Designing a minibinder against an Entomospira M48 family metallopeptidase

Target sequence, possibly a single domain of the enzyme: MTVPHRTSIMEIQRILQRKKSWILDNHKRMHSIRMPPTLACTAGNTFNLWGSVYQFRFIHGRDRYSIEVDDQYLVVNIPGYELNWGRVNLILHRWCLNQLINAIEYFIDLWSAILGVVVLSYQVRKMKRRWGTCYWSRGRIIINYRLVHGRKELLEYVIVHEMLHLIEHSHTNIFYTRMREFFPNWMELEADLAILSRCL

Starting binder, 78 residues: MRILSLALYIPERDSVIVFRLPVPWRKGDPSVYSALRRVRKELRRFAKEEGIERVEDVEDLIRRGEEALRRFVEERRR

Computed backbone of the complex, before any changes:
Amino acid sequence: MTVPHRTSIMEIQRILQRKKSWILDNHKRMHSIRMPPTLACTAGNTFNLWGSVYQFRFIHGRDRYSIEVDDQYLVVNIPGYELNWGRVNLILHRWCLNQLINAIEYFIDLWSAILGVVVLSYQVRKMKRRWGTCYWSRGRIIINYRLVHGRKELLEYVIVHEMLHLIEHSHTNIFYTRMREFFPNWMELEADLAILSRCL
Amino acid sequence: MRILSLALYIPERDSVIVFRLPVPWRKGDPSVYSALRRVRKELRRFAKEEGIERVEDVEDLIRRGEEALRRFVEERRR
Repeated sequence: MTVPHRTSIMEIQRILQRKKSWILDNHKRMHSIRMPPTLACTAGNTFNLWGSVYQFRFIHGRDRYSIEVDDQYLVVNIPGYELNWGRVNLILHRWCLNQLINAIEYFIDLWSAILGVVVLSYQVRKMKRRWGTCYWSRGRIIINYRLVHGRKELLEYVIVHEMLHLIEHSHTNIFYTRMREFFPNWMELEADLAILSRCL
Repeated sequence: MRILSLALYIPERDSVIVFRLPVPWRKGDPSVYSALRRVRKELRRFAKEEGIERVEDVEDLIRRGEEALRRFVEERRR
């Protein structure tokens, strides 16, 4: 983990201004997809993915199990005419894991450049009490699998929080000041994370 | 510098660990050997973190990680 001691204030501000613009543009796109107050993990034939509610659609007689998004549907292709929820859940879990890996890779690439840090490894798993954690001495972050149900800005927020621990090992005033500069809407993000945790 | 991202699924923990291996391809470095050494070291640390104490279980985890890396590199050379 390295952040140059002599990075100028103007260089840091220039980096933050570029990120702020990207966040605002991405935020607008994500808001158009966001499904308000439908709880992420509730209800029978629906599934919450990236903050939007999808309805399952099963198509039988296909070559193999696969998952795709088509408008408001989460389409599950099944190679027989039998609905096996055990198999569907396994395929869905791995598909969501791939969704998370792709998004995490994007955010780590972006924020490694902004923060000047290196993430050596990360783990994705279900966690009961935390959205993420950081093993700073190992250059590793842990991301809660359940973030796949919330909008991507929540995942970004958690990733940046854990990556910042690679250079600020405790929750100091400086830590929170940097987080709030990166995410001026941090109060909304914290509130939305709290809502997501109640659904899980 | 290029990043080689290796995902290793760990079914006994219902999770995945992803190694981000900075690989300098500029000099034809035999990066597979150094990457194997790093994956082995990180998986031993992961085993300690997860309370995986049996030698057989640790060795099995390491073998799976090494196999995954070899396949990953082999597929990219095609």

The site on this metallopeptidase centres on an exposed strand edge. The binder's second strand pairs with it through backbone hydrogen bonds to target Leu120, Tyr122 and Val124. On one side, a helical target surface presents nonpolar Leu97 and Ile101 and acidic Glu105 and Asp109. On the other, target Arg125, Arg138 and Arg140 face the binder's first helix.

All structures and effects on binding here are a prediction model's presumably sensible guesses, not measurements. Each candidate is made from, and compared with, the best design so far, called the template.

1. What does Val16→Lys + Val18→Tyr do in the binder's second strand? It is predicted to impair binding. Val16 lies against target Ile101 and Val124 and pairs with the Val124 backbone, whereas lysine loses all of this and only grazes target Gln123. Tyr18 keeps the contacts of the valine it replaces. Disrupted strand pairing at position 16 is a plausible cause, though neither mutation is tested alone.

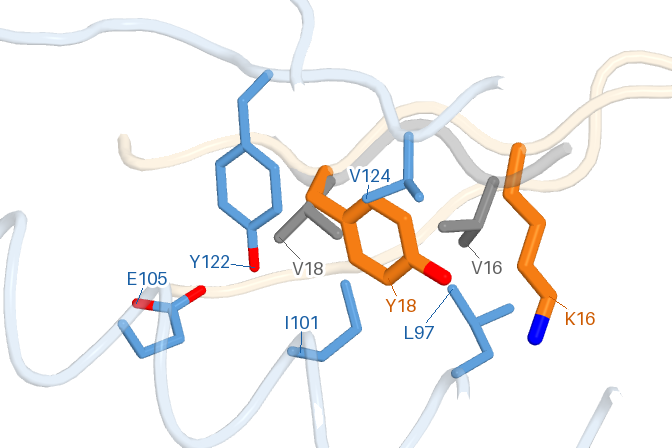
Val16→Lys + Val18→Tyr near target Leu97, Ile101, Tyr122 and Val124, with old side chains gray, new ones orange and target residues blue. Dashes in these pictures mark polar contacts in a single prediction; the text counts only contacts that most of the models share.

2. How does Arg38→Met + Phe46→Gln fare in the first helix? This candidate is less likely to bind, by the model. Methionine gives up the arginine's packing and hydrogen bond with target Leu120, while Gln46 trades the ring's contact with target Gln123 for a hydrogen bond to Arg140. The binder also moves, breaking the salt bridge between its Glu50 and target Arg125.

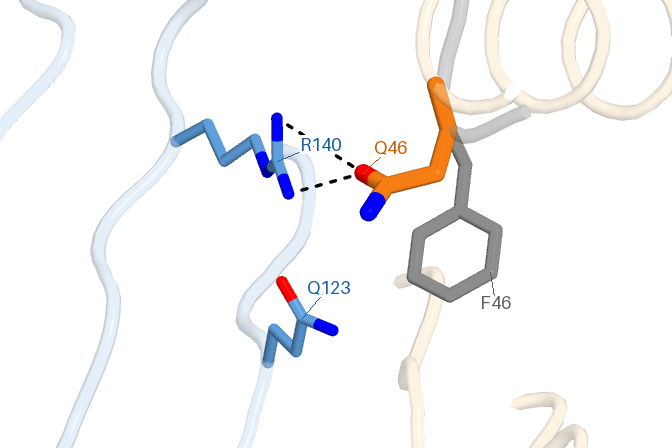
Phe46→Gln beside target Gln123 and Arg140, with the old binder overlaid on the new pose.

3. What about larger side chains on both strand and helix, Val16→Phe + Phe46→Trp? The pair is expected to hurt. Phe16 keeps the backbone bond to target Val124, but its side chain leaves that residue to rest on Leu97 and Ile101. Trp46 loses target Gln123 and merely brushes Arg140. The added bulk may displace the binder, whose Glu50 again parts from target Arg125.

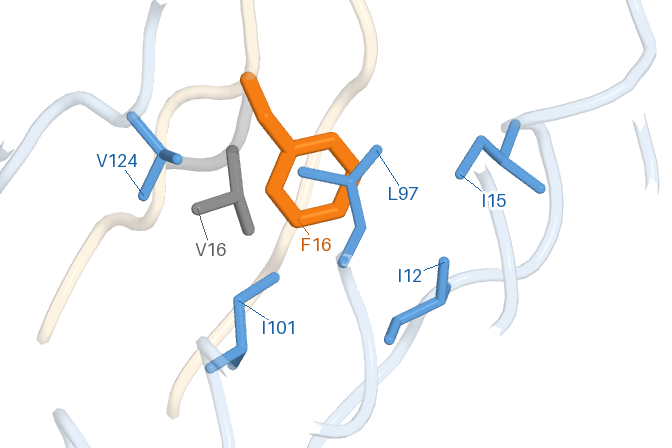
Val16→Phe among target Ile12, Ile15, Leu97, Ile101 and Val124.

4. What follows from altering two charges on the first helix, Arg38→Glu + Glu42→Gln? Predicted binding stays about the same, and the template is kept. Position 38 lets go of target Leu120, position 42 loses its salt bridge to target Arg140, and neither finds a lasting new partner. Both contacts appear dispensable here.

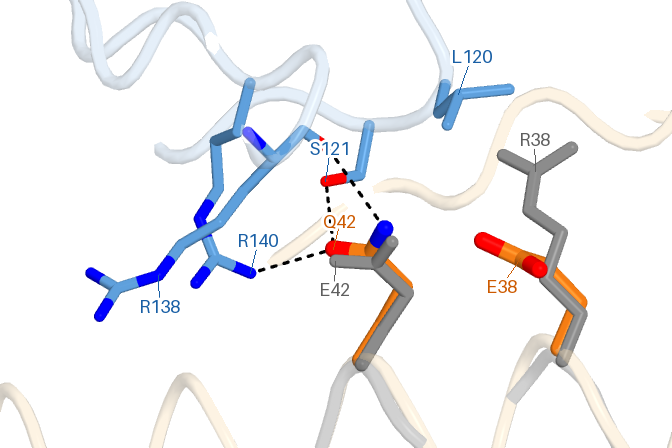
Arg38→Glu + Glu42→Gln with target Leu120, Ser121, Arg138 and Arg140.

5. Does Glu42→Asp, on the same helix, make a difference? The model sees little change. Aspartate keeps the charge but is one carbon shorter, and the salt bridge to target Arg140 disappears. An exposed ion pair competes with water, which may be why this one counts for so little.

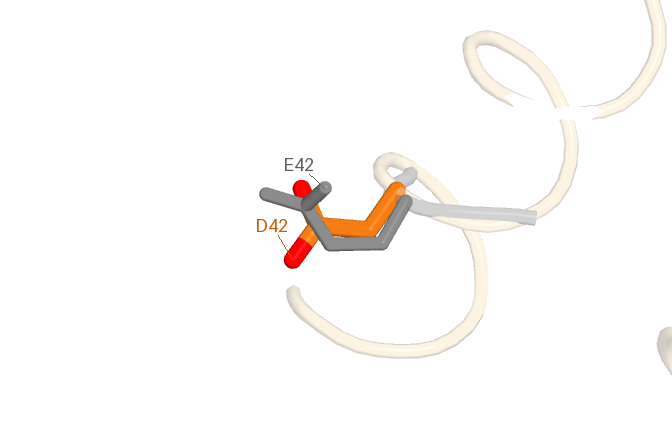
Glu42→Asp, with no target residue near enough to draw.

6. How do the binder's two strands respond to Ala7→Trp + Val16→Ile? Binding is predicted to suffer. Trp7 leans on target Ile101, which alanine scarcely reaches, and Ile16 adds target Leu97 to the valine's contacts. Meanwhile the binder shifts and its Val18 comes off Ile101. These contacts do not clearly explain the decline.

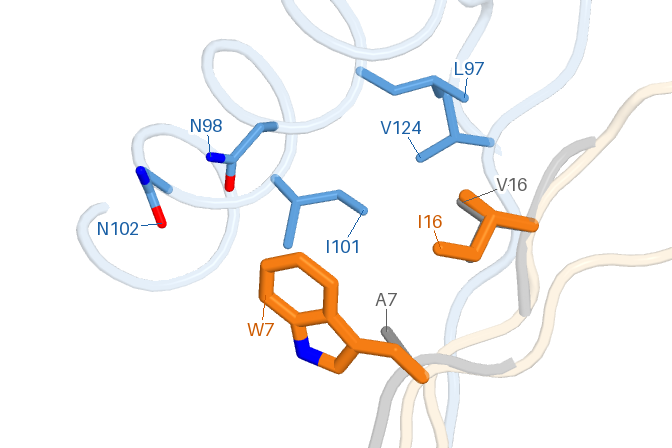
Ala7→Trp + Val16→Ile near target Leu97, Asn98, Ile101 and Val124.

7. What happens with Arg38→Thr + Glu49→Pro in the first helix? The mutations are predicted to impair binding. Glu49 rests on target Tyr135 and bridges to Arg138 and Arg140; proline does none of this, and Thr38 loses target Leu120. The salt bridges of binder Glu42 and Glu50 vanish too. Proline lacks a backbone amide hydrogen, so it may distort the helix as well as remove a useful charge.

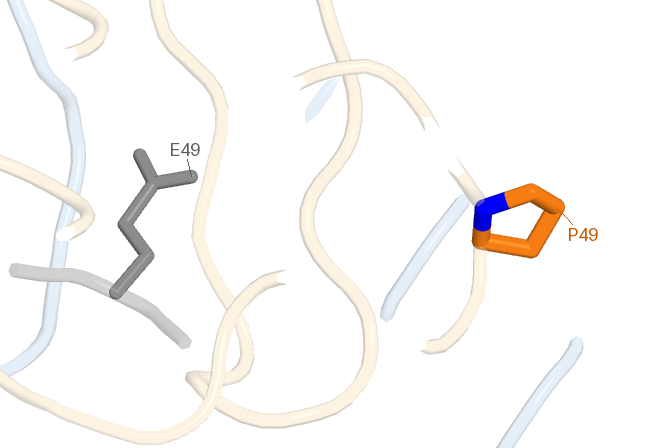
Glu49→Pro, with no target residue within drawing range.

8. What is the effect of Asp14→Glu + Arg20→Ser along the second strand? The candidate is far less likely to bind, by the model. Arg20 forms salt bridges with target Glu105 and Asp109 and lies against Ile108, Val119 and Tyr122. Serine retains only the backbone bond to target Leu120. Glu14 exchanges contact with target His93 for a salt bridge to Lys126. Losing the arginine's charge and reach is probably the larger cost.

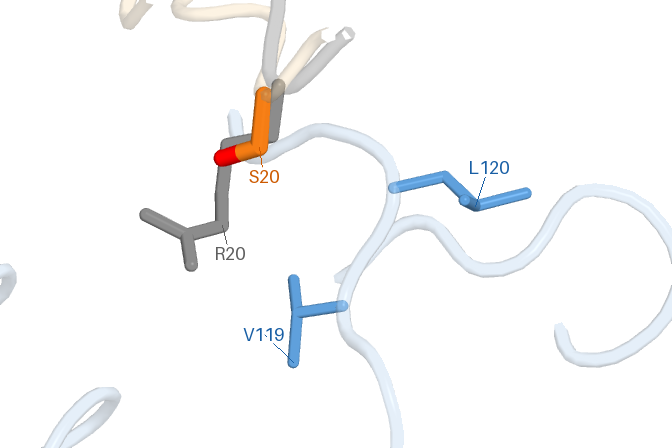
Arg20→Ser beside target Val119 and Leu120.

9. Where does Arg45→Gln + Glu49→Asp, in the first helix, lead? It is predicted to improve binding, and both mutations enter the template. Arg45 hovers at the edge of target Arg138 and Arg140, whereas neutral glutamine settles against Arg138. Asp49 preserves the salt bridges to both arginines and the contact with target Tyr135, while binder Glu42 switches from Arg140 to target Ser121. Relief of like-charge repulsion may contribute, but so may the shorter acid.

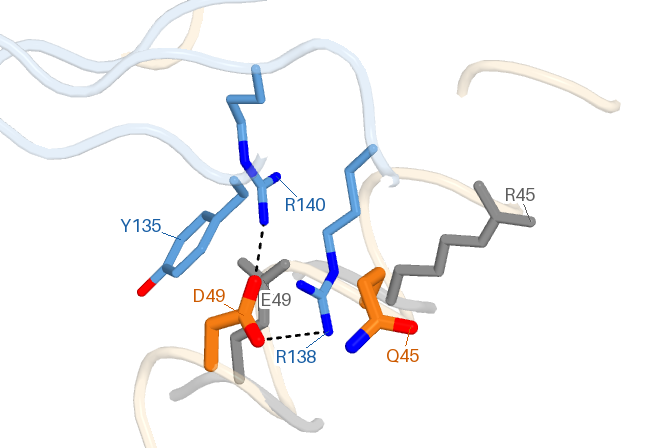
Arg45→Gln + Glu49→Asp with target Tyr135, Arg138 and Arg140.

10. What comes of Ser5→Leu + Ser34→Arg, in the first strand and first helix? Together they are expected to hurt. Ser5 hydrogen-bonds to target Glu105, whereas leucine can only press against it. Position 34 has no stable target partner before or after. Replacing a hydroxyl with hydrocarbon beside an acid could be the problem, although an indirect effect of Arg34 remains possible.

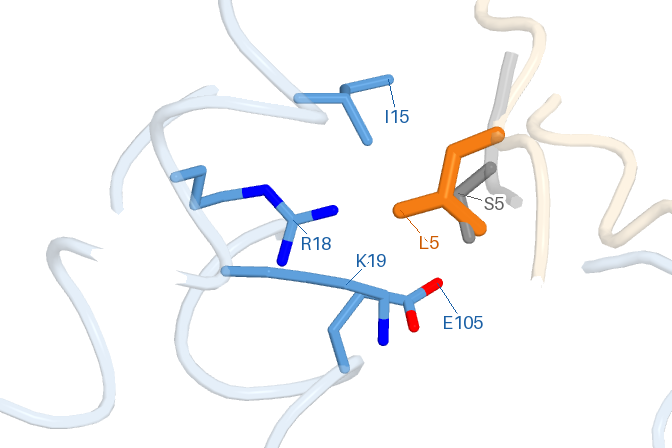
Ser5→Leu near target Ile15, Arg18, Lys19 and Glu105.

11. How is a charge in the first strand, Ala7→Glu, received? Modelled binding is essentially unchanged, so alanine stays. The longer side chain reaches target Ile101, and binder Gln45 gains a hydrogen bond to target Arg138. Extra contacts do not necessarily bring an advantage.

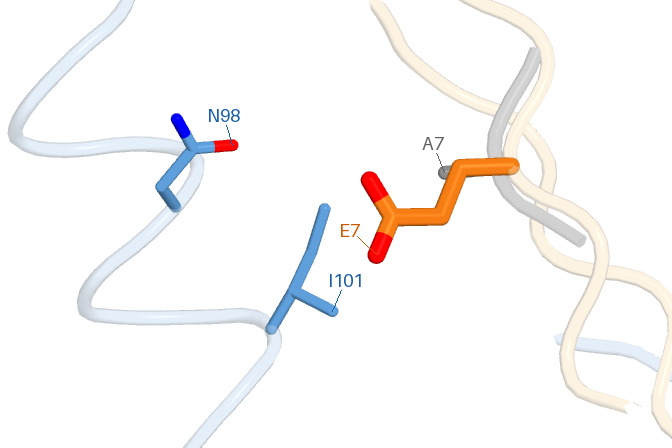
Ala7→Glu beside target Asn98 and Ile101.

12. What if two helix acids become amides, Glu42→Gln + Glu50→Gln? The model makes binding less likely. Gln42 keeps the hydrogen bond to target Ser121 and adds others to Arg138 and Arg140. However, Gln50 loses the salt bridge to target Arg125, and binder Arg38 leaves target Leu120. Since candidate 4 tolerates both Gln42 and the loss of the Arg38 contacts, suspicion falls on position 50.

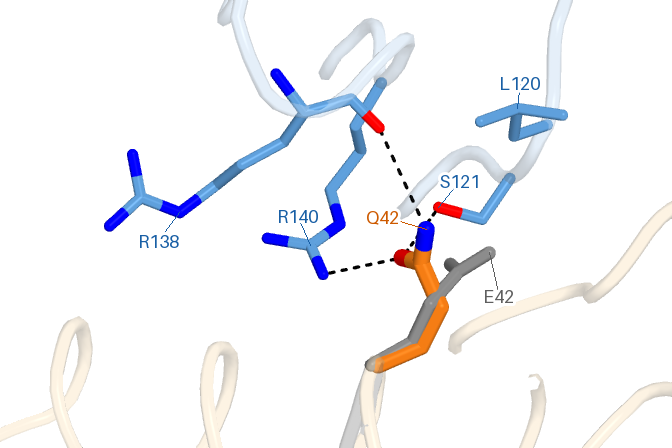
Glu42→Gln with target Leu120, Ser121, Arg138 and Arg140.

13. How does swapping rings for acids in the first strand and first helix, Tyr9→Glu + Phe46→Asp, turn out? It is predicted to impair binding. Glu9 forms a salt bridge with target Arg94, and Asp46 with target Arg138 and Arg140. In exchange, the rings' packing against target Arg94, Leu97 and Gln123 is lost, along with a hydrogen bond to Asn98, and binder Val16 and Val18 leave target Ile101. The new ion pairs apparently cannot compensate.

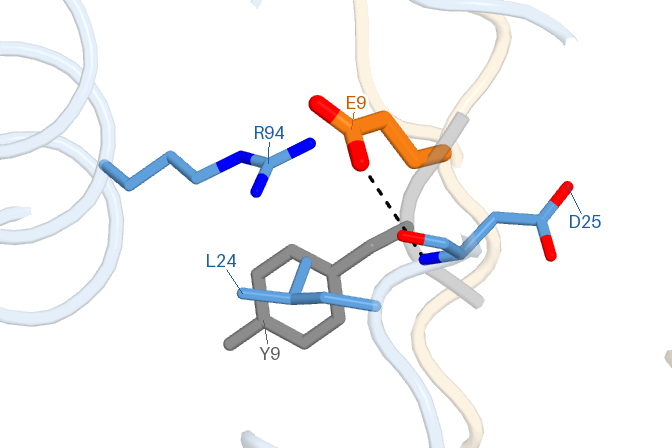
Tyr9→Glu near target Leu24, Asp25 and Arg94.

14. What does the helix mutation Phe46→Trp do alone? Expected binding holds about level, and phenylalanine stays. Tryptophan keeps the contact with target Gln123, adds a hydrogen bond to it and reaches Arg140. This hints that Phe16 is the trouble in candidate 3, though the template there is different.

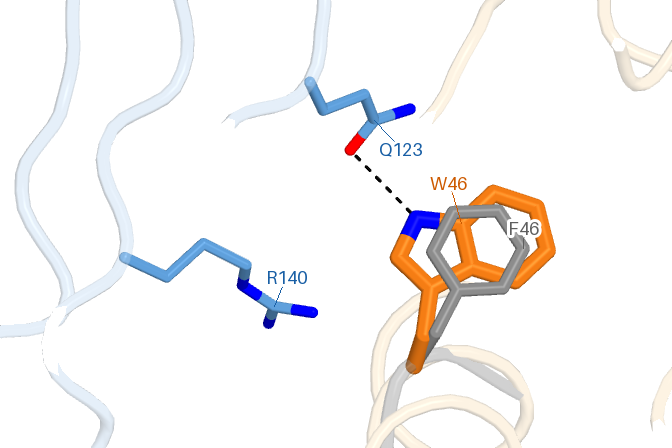
Phe46→Trp beside target Gln123 and Arg140.

15. What about Ser15→Val in the second strand? It is expected to help, and it joins the template. Serine touches target Arg125, while valine lies against both Arg125 and Gln123. As the binder adjusts, its Glu42 regains the salt bridge to target Arg140, although its Val16 and Val18 lose packing with target Val124 and Ile101, respectively. Valine's preference for strands and its broader contact could both contribute.

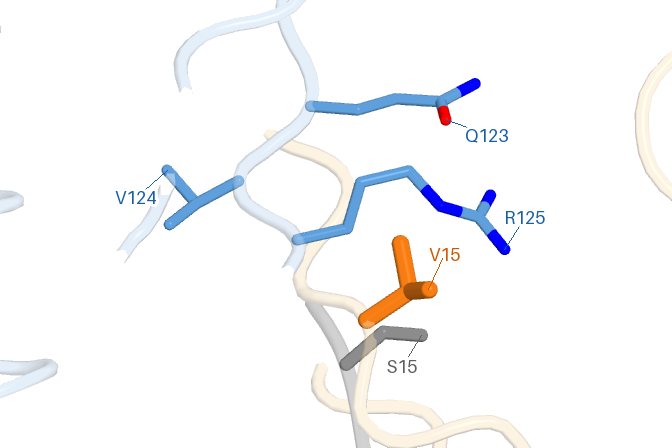
Ser15→Val with target Gln123, Val124 and Arg125.

16. Does one more carbon there, Val15→Ile, matter? Predicted binding is much the same, so valine remains. Isoleucine keeps target Arg125 but loses Gln123. Both side chains branch at the beta carbon, suggesting that this strand-friendly shape matters more than the Gln123 contact.

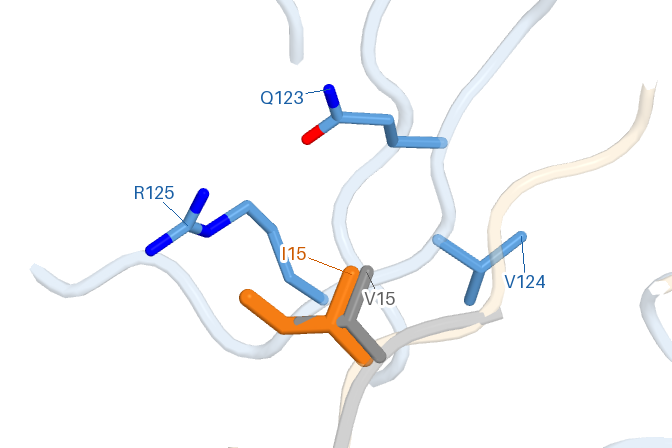
Val15→Ile with target Gln123, Val124 and Arg125.

17. How do more polar strands fare with Ala7→Glu + Val16→Thr? The candidate is about as likely to bind, by the model, and is not adopted. Position 7 moves from target Ile12 to Ile101. Thr16 keeps target Leu97 and the backbone bond to Val124 but releases Ile101, which binder Val18 picks up. Threonine is nearly valine's shape, which may explain the tolerance.

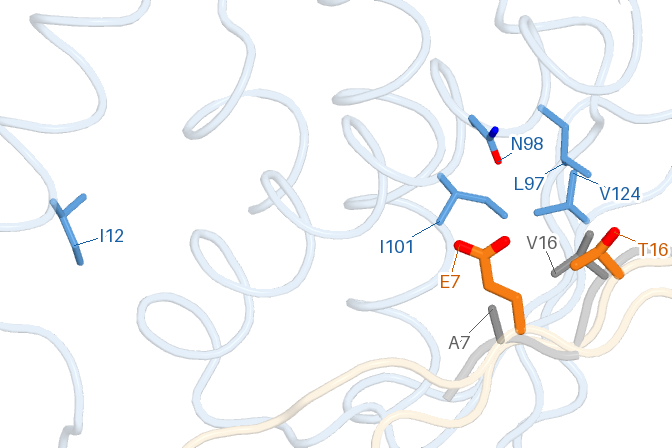
Ala7→Glu + Val16→Thr near target Ile12, Leu97, Ile101 and Val124.

18. What results from Arg20→Asn in the second strand? It is predicted to impair binding. Asparagine keeps the backbone pairing with target Leu120 and hydrogen-bonds to the Val119 backbone. It forfeits the salt bridges to target Glu105 and Asp109 and the packing against Ile108, Val119 and Tyr122. This single mutation isolates the value of the arginine that candidate 8 suggests.

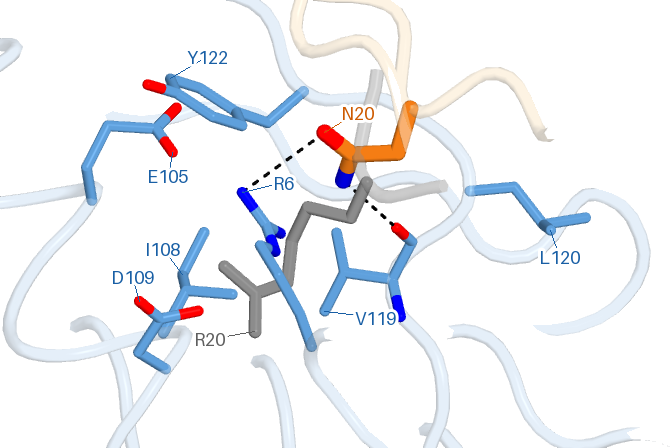
Arg20→Asn among target Glu105, Ile108, Asp109, Val119, Leu120 and Tyr122.

The best design carries Ser15→Val + Arg45→Gln + Glu49→Asp and is far more likely to bind than the starting binder, by the model.

Its sequence: MRILSLALYIPERDVVIVFRLPVPWRKGDPSVYSALRRVRKELRQFAKDEGIERVEDVEDLIRRGEEALRRFVEERRR

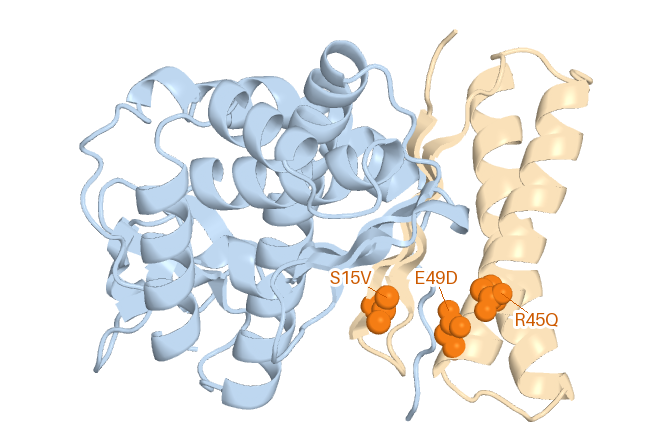
The final complex, with the target pale blue, the binder pale orange and side chains that differ from the start as orange spheres.

The predictions favor a binder that pairs its backbone at positions 16, 18 and 20 with the target's strand edge. The clearest side-chain preference is arginine at 20, long enough to lie along target Ile108 and Tyr122 while reaching Glu105 and Asp109. Binder position 15 suits beta-branched valine or isoleucine, and 16 appears to suit something compact, valine or threonine, beside target Leu97. On the binder's first strand, paired mutations tentatively support keeping the hydroxyl of Ser5 and the ring of Tyr9.

On the binder's first helix, the predictions favor neutral glutamine at 45 together with aspartate at 49, facing target Arg138 and Arg140. They also point to an aromatic ring at 46 against target Gln123 and an acid at 50 for target Arg125, while binder positions 38 and 42 are more forgiving. They argue against shortening Arg20 and, less certainly because the mutations come in pairs, against bulk or charge at 16, proline at 49, and trading aromatic packing for extra salt bridges.